Q: The target is UPF0235 protein GH150_05605, with this sequence: MRVKVRVQPKAAREEVMEQLDGTLKVKTTAPPVKGAANRACIELLAKHFGVKRSNVRIIAGHTSRDKIVEVIGTNQV

The starting nanobody, numbered sequentially along its chain, is: QVQLVETGGGSVQAGDSLTLSCAASERTDSFWTIGWYRQVPGKEREPVAALFNYSGSTNYADSVEGRFTISRDNAKNTMYLRMSSLKPEDTAVYYCAAIDQDSDSPTERYWGQGTQVTVSS

Modelled complex:
Amino acid sequence: MRVKVRVQPKAAREEVMEQLDGTLKVKTTAPPVKGAANRACIELLAKHFGVKRSNVRIIAGHTSRDKIVEVIGTNQV
Amino acid sequence: QVQLVETGGGSVQAGDSLTLSCAASERTDSFWTIGWYRQVPGKEREPVAALFNYSGSTNYADSVEGRFTISRDNAKNTMYLRMSSLKPEDTAVYYCAAIDQDSDSPTERYWGQGTQVTVSS
Repeated sequence: MRVKVRVQPKAAREEVMEQLDGTLKVKTTAPPVKGAANRACIELLAKHFGVKRSNVRIIAGHTSRDKIVEVIGTNQV
Repeated sequence: QVQLVETGGGSVQAGDSLTLSCAASERTDSFWTIGWYRQVPGKEREPVAALFNYSGSTNYADSVEGRFTISRDNAKNTMYLRMSSLKPEDTAVYYCAAIDQDSDSPTERYWGQGTQVTVSS
């Protein structure tokens, strides 16, 4: 499963929000350095989908707030 | 080639209810999201409701929350927008939309042709 994600670093709290335009917004307290924000994004999405971190991969947009993320092992009902 | 066809539009009075339907050429539960947009002439198309298939969660624009309800019937490959307490500012062309679950292009979105809703005071 591939999903469009917009990351907001340095947020007041961590959360994953479903957006009205059909995308996900990921708020993280991590700083806007790409290694930290990307790791936080993966952890938050893994928790959100109920999957292991190894099943969540950023496949595009590693240096962008707008990312394509691959998630494996979700149940789509 | 996903095809979406809206029906159920029409002219009603303020305070009335109206339900829009969107028939899909594929199963509605095979999309990442399904949703409704509306467009007033001279303005950009705006989202009004979304349903996320993986969670079953629904989201609404502030201007319609509490009045509009998005739903689906997977057996009929149809999504719905139930609109209540309609106001003249709800007058627009309404479009159904869907986002593909497994596309390599996350900006790819399918659209219907639209159905007109007109609300008179």

All structures and binding outcomes here come from computed models of the complex, not from measurements.

Is the A50V variant predicted to be the better binder?

A: Yes, it is predicted better and becomes the reference. Alanine at this CDR2 position rests against target L20, and valine keeps that contact, although binder N59 no longer touches the same leucine. The larger hydrophobic side chain probably fits L20 more snugly.

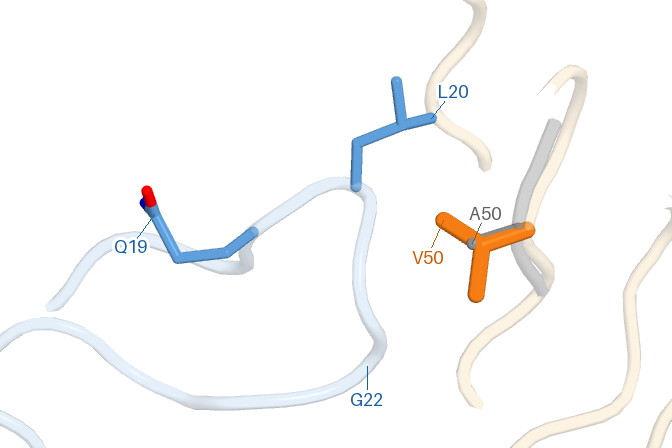
A50V is shown near target Q19, L20 and G22, with the old side chain gray, the new one orange and target residues blue. The close-ups each come from a single predicted structure, whose polar contacts are dashed; some don't hold up in repeat predictions, and the text doesn't count them.

Q: Does S55G+I99P weaken the interaction with the target?

A: Yes, the predicted interaction weakens greatly, so the reference stays. Binder S55 in CDR2 hydrogen-bonds to target E18, while I99 in CDR3 only grazes target D21 and G22. The variant cannot be placed reliably on the target, so its contacts are unknown. Glycine removes the bonding hydroxyl and proline may distort CDR3, but their effects cannot be separated.

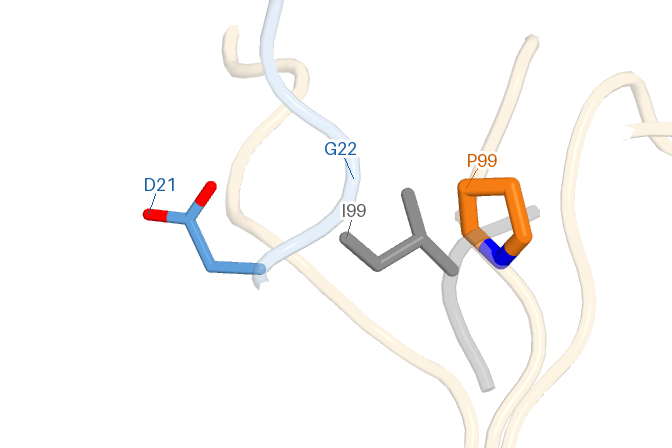
I99P is shown near target D21 and G22.

Q: What is your best estimate: does D29E+S57R+Q101L strengthen, weaken or preserve binding?

A: It strengthens binding, by this estimate, and all three mutations join the reference. In CDR2, S57 hydrogen-bonds to target E18, whereas arginine lies against that glutamate and forms a salt bridge. In CDR3, leucine retains Q101's backbone hydrogen bond to target R2 and adds packing along R2, V3 and K4. Binder position 29 in CDR1 makes no lasting contact either way.

Elsewhere, binder F52 gains target T23 and L24, and binder Y54 gains M1. Binder W32 loses target M1 and F49, and binder D104 loses its salt bridge to R2. The new charge pair and packing plausibly outweigh these losses, though no single mutation can take the credit.

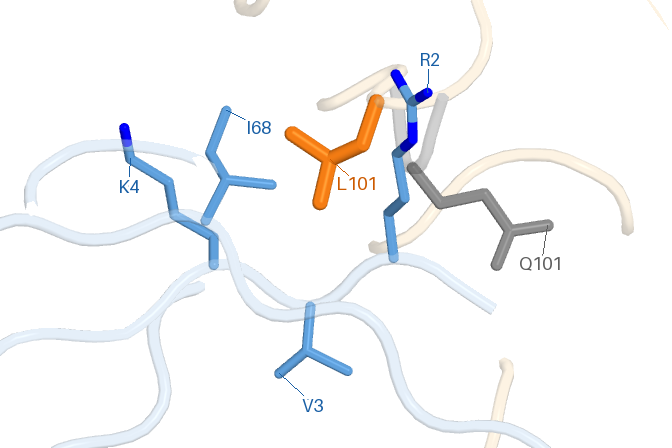
Q101L is shown with target R2, V3, K4 and I68, with the old binder superimposed on the new pose.

Q: Gain, loss or no change from W32Q+T33Q+F52D?

A: A large predicted loss. In the reference's CDR1, W32 contacts target V3, K4 and L24 and hydrogen-bonds to the G22 backbone, while binder T33 sits against G22. In CDR2, F52 covers target E18, Q19, G22, T23 and L24. No dependable pose emerges for the variant. Removing both aromatic side chains probably strips away packing, and aspartate may also repel target E18.

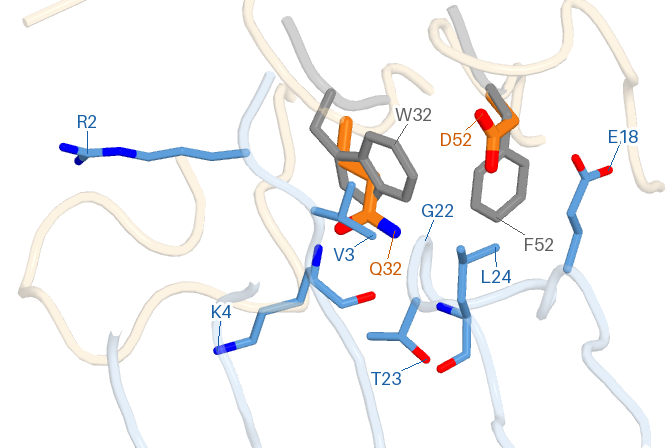
W32Q+F52D is overlaid on the earlier design's pose, beside target R2, V3, K4, E18, G22, T23 and L24.

Q: In which direction is F52K+D102E predicted to shift affinity?

A: Downward; predicted affinity drops steeply, and the binding arrangement becomes uncertain. Binder D102 in CDR3 only brushes target R2, whereas F52 has a broad footprint. That makes the exchange of its ring for a flexible, charged lysine the likelier cause, though this pair alone cannot establish it.

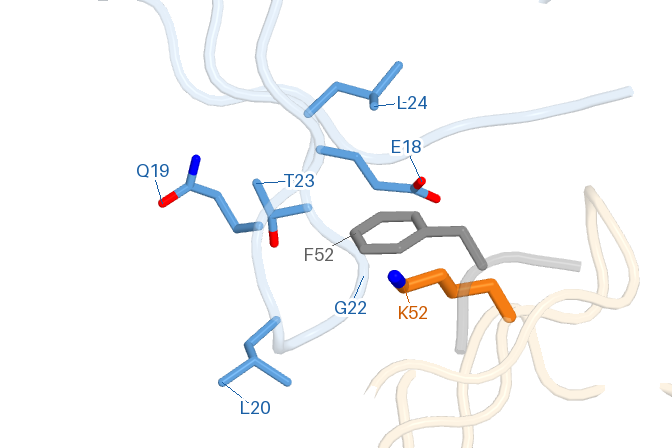
F52K is shown with target E18, Q19, L20, G22, T23 and L24.

Q: Is T33P predicted to bind better than the reference?

A: No, it is predicted far worse. Binder T33 rests on target G22, and with proline there the complex has no trustworthy pose. So small a contact hardly explains the loss. Proline restricts the backbone and lacks an amide hydrogen, so it may reshape CDR1 and displace the neighboring W32.

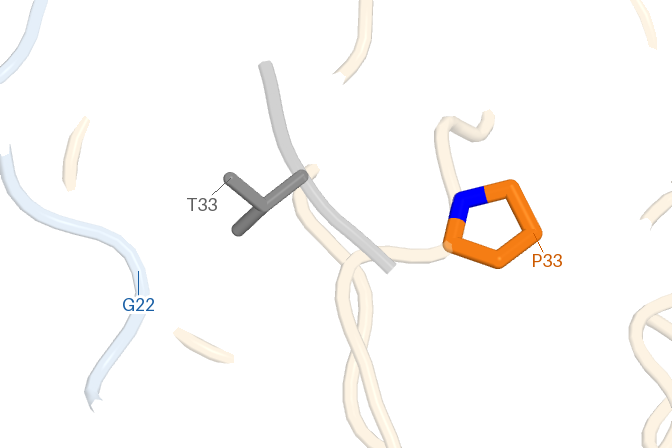
T33P is overlaid on the earlier design's pose, next to target G22.

Q: Does S55D+I99R+R109E weaken the interaction?

A: Yes, severely in the prediction, which leaves the new contacts unresolved. In the reference, binder S55 hydrogen-bonds to target E18, I99 leans on target G22, and R109 in CDR3 hydrogen-bonds to the backbone of target D21. The mutations could put negative charges near both acidic target residues, and they turn a hydrophobic side chain into a charged one. Any of these changes might be responsible.

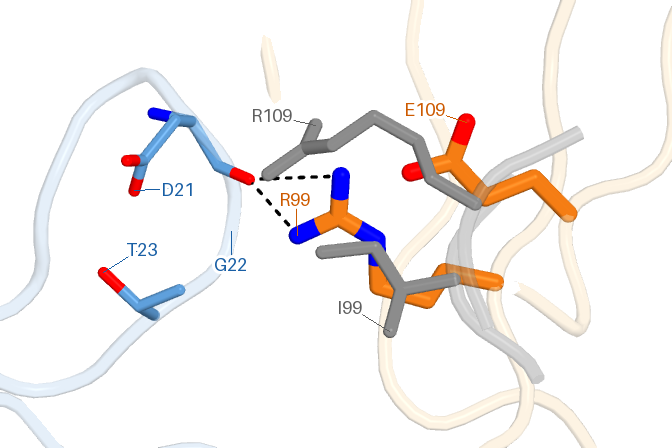
I99R+R109E is shown near target D21, G22 and T23.

Q: Would you estimate that S55N+N59V strengthens, weakens or preserves binding?

A: It strengthens predicted binding, and this variant becomes the reference. Asparagine at binder position 55 maintains serine's hydrogen bond to target E18. At position 59, also in CDR2, valine gives up a hydrogen bond to the E18 backbone but lies against target E18, Q19 and L20. Binder I99 also gains target K4, while Y54 loses its packing against target E18. Valine's wider nonpolar contact is a plausible explanation, but neither mutation appears alone.

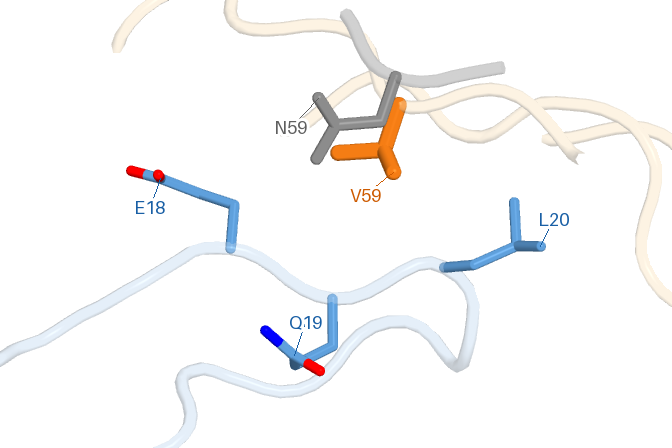
N59V is shown with target E18, Q19 and L20.

Q: Is V59N+L101F a gain, a loss or no change?

A: A predicted loss. Asparagine at binder position 59 restores the bond to the target E18 backbone and touches L20, but lacks valine's packing on E18 and Q19. Phenylalanine at 101 meets target R2, V3 and K4, just as leucine does.

Around them, binder W32 trades target K4 for M1 and F49, and binder D102 gains M1. Binder T33 and F52 lose target G22 and T23, respectively. Either mutation could be behind this apparently less favorable fit.

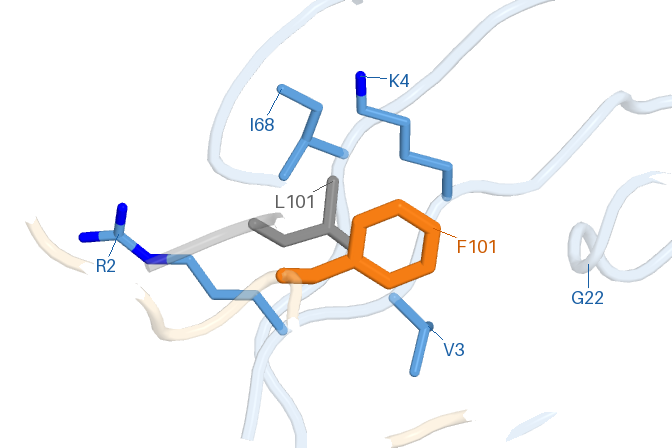
L101F is shown with target R2, V3, K4, G22 and I68.

Q: Predict the direction in which Y54M+V59Y shifts affinity.

A: Downward; affinity is expected to fall sharply. Binder Y54 in CDR2 nestles against target M1, L24, H48 and F49 and hydrogen-bonds to E18 and H48. Methionine has neither its ring nor its hydroxyl, and tyrosine may be too bulky where V59 meets target E18, Q19 and L20. With no reliable model of the variant complex, both explanations remain tentative.

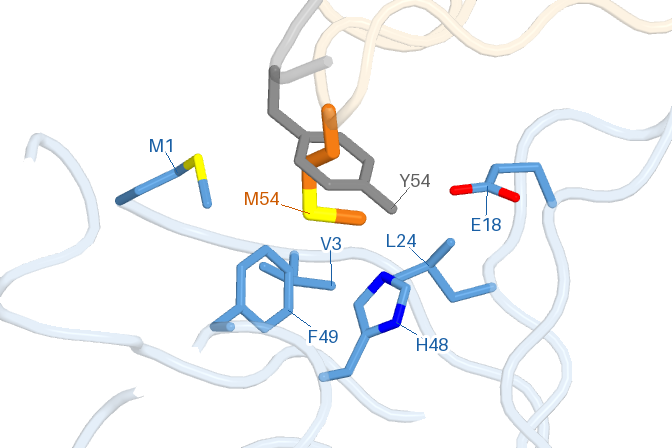
Y54M is overlaid on the earlier design's pose, among target M1, V3, E18, L24, H48 and F49.

Q: Is F52K on its own predicted to give the better binder?

A: No, it is predicted far worse, again without a settled pose. The lysine is therefore enough to cause a large loss without D102E. Although it could in principle pair with target E18, it apparently cannot replace a flat ring resting across the target's E18-to-L24 segment.

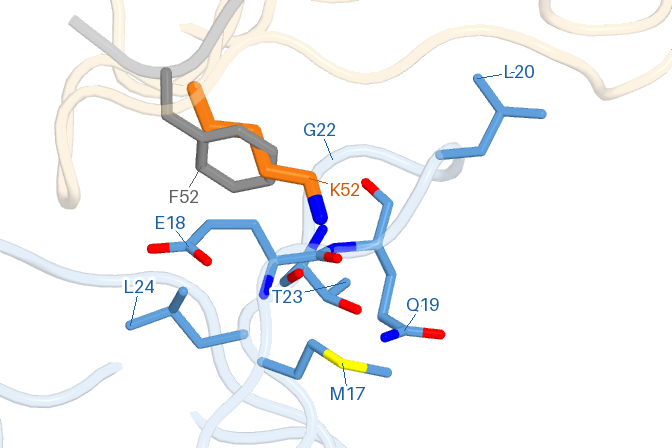
F52K is overlaid on the earlier design's pose, near target M17, E18, Q19, L20, G22, T23 and L24.

Q: Does F52L+S103R weaken the interaction?

A: Yes, the modelled interaction is much weaker. Of binder F52's broad footprint, leucine retains only a glancing contact with target L24. Binder S103 in CDR3 scarcely reaches target R2, and arginine finds no steady partner. Binder I99 also loses target K4. These contacts suggest that position 52 needs the ring's size and shape as well as hydrophobicity, though S103R may contribute.

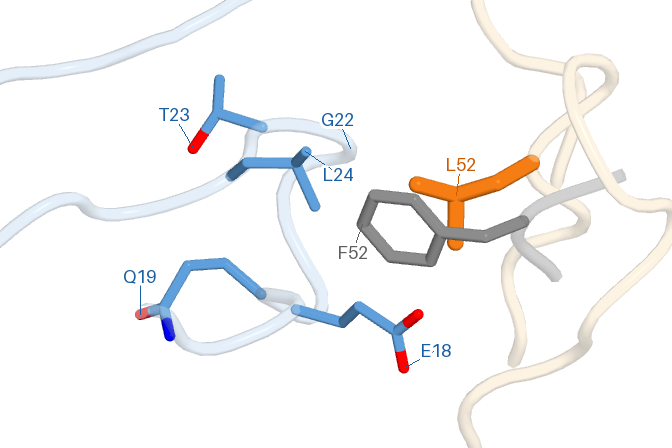
F52L is shown with target E18, Q19, G22, T23 and L24.

Q: By your best estimate, does Y54S strengthen, weaken or preserve binding?

A: It weakens binding greatly, by this estimate. Serine still touches target M1, but loses tyrosine's packing on L24, H48 and F49 and its hydrogen bonds to E18 and H48. A hydroxyl alone seems insufficient, probably because the ring both fills the space and carries that group out to its partners.

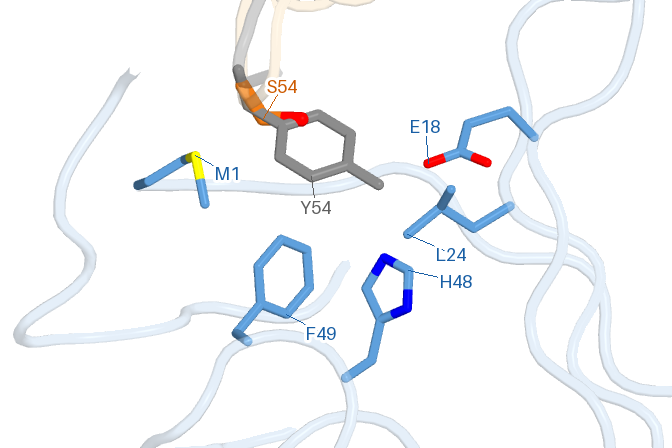
Y54S is shown with target M1, E18, L24, H48 and F49.

Q: Gain, loss or no change from L101F alone?

A: A predicted loss, even with binder V59 retained. Phenylalanine keeps leucine's contacts with target R2, V3 and K4. Once again, though, binder W32 exchanges target K4 for M1 and F49, and binder T33 and F52 lose target G22 and T23. The bulkier ring seems to shift how the rest of the nanobody sits, so keeping the same local partners does not guarantee the same fit.

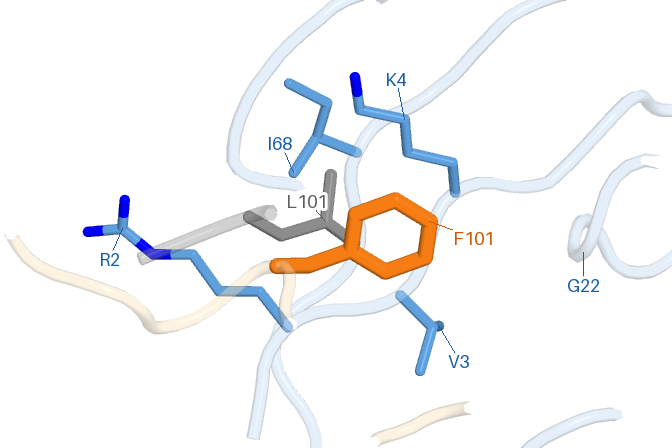
L101F is shown beside target R2, V3, K4, G22 and I68.

Q: Which way do you predict F52Y+L101I shifts affinity?

A: Downward; predicted affinity drops. Tyrosine at binder position 52 keeps the packing on target E18, Q19 and G22 and adds hydrogen bonds to the backbones of Q19, G22 and T23, but loses packing on T23 and L24. Isoleucine at 101 contacts target M1 in place of R2, V3 and K4.

Binder W32 again swaps target K4 for M1 and F49, binder T33 and Y54 lose target G22 and M1, respectively, and P106 gains target I68. The added hydrogen bonds apparently do not make up for the altered packing, but the loss cannot be assigned to either mutation.

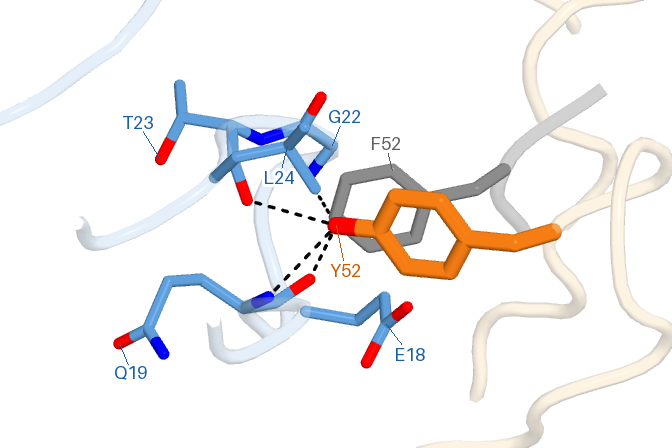
F52Y is shown with target E18, Q19, G22, T23 and L24.

Q: Is the N55Q+R57F variant predicted to be the better binder?

A: No, it is predicted far worse. Glutamine loses binder N55's hydrogen bond to target E18 and only skims H48. Phenylalanine still lies against target E18 but cannot form R57's salt bridge. Binder Y54 and I99 also lose target L24 and K4, respectively. Together, the changes suggest that this glutamate needs polar partners as well as something to rest against.

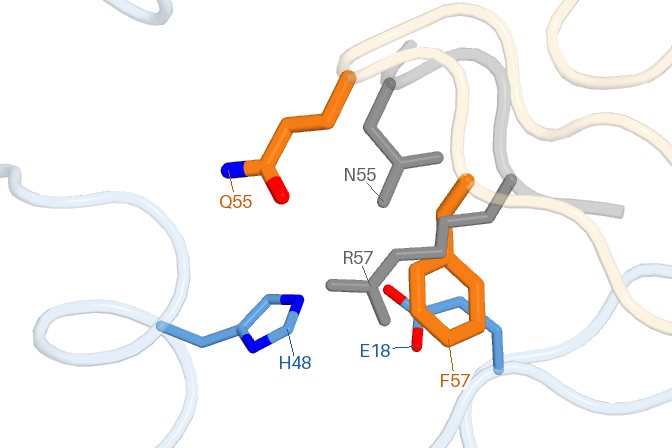
N55Q+R57F is shown with target E18 and H48.

Q: Does W32Q+V59S weaken the interaction?

A: Yes, it weakens the predicted interaction. Glutamine makes only faint contact with target R2, giving up tryptophan's packing on V3, K4 and L24 and its bond to the G22 backbone. Serine just reaches target L20, where valine spans E18, Q19 and L20. Binder L101 gains target I68, but Y54 loses target L24 and I99 loses target K4. Both smaller, polar replacements probably leave surface uncovered, though their shares of the loss are unknown.

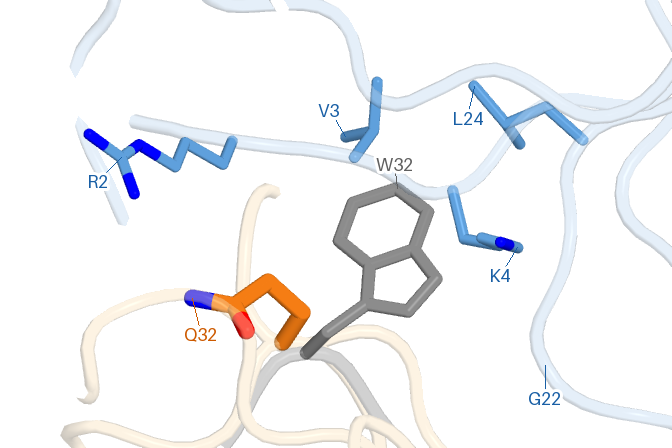
W32Q is shown with target R2, V3, K4, G22 and L24.

Q: Which design comes out best overall?

A: The reference carrying D29E+A50V+S55N+S57R+N59V+Q101L. It is predicted to bind far better than the starting nanobody, and its interface is modelled with confidence.

Its sequence is: QVQLVETGGGSVQAGDSLTLSCAASERTESFWTIGWYRQVPGKEREPVAVLFNYNGRTVYADSVEGRFTISRDNAKNTMYLRMSSLKPEDTAVYYCAAIDLDSDSPTERYWGQGTQVTVSS

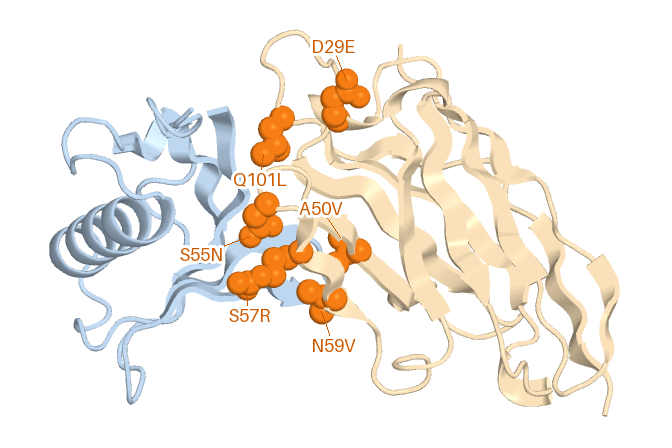
The whole final complex is shown with the target pale blue, the binder pale orange and the side chains that differ from the start as orange spheres.

Q: What does this target want from a binder?

A: The predictions favor an aromatic center in CDR2, with F52 across the target's E18-to-L24 segment and Y54 against target M1, L24, H48 and F49. Single mutations support the importance of both. They also favor polar partners around target E18, here hydrogen bonds from binder Y54 and N55 and a salt bridge from R57.

Around that center, modestly sized hydrophobic side chains fare best: binder V50 and V59 at target L20, and L101 along target R2, V3 and K4. Binder W32 adds broad packing, though its support, like that for positions 55, 57 and 59, comes from combined mutations. In the final model, binder E108 also forms a salt bridge with target K4, and R109 bonds to the target D21 backbone.

The predictions argue against removing the rings at binder positions 52 and 54, putting proline at 33 or enlarging L101 to phenylalanine. More tentatively, they disfavor acidic side chains near target E18 and D21, and giving up close packing for extra hydrogen bonds.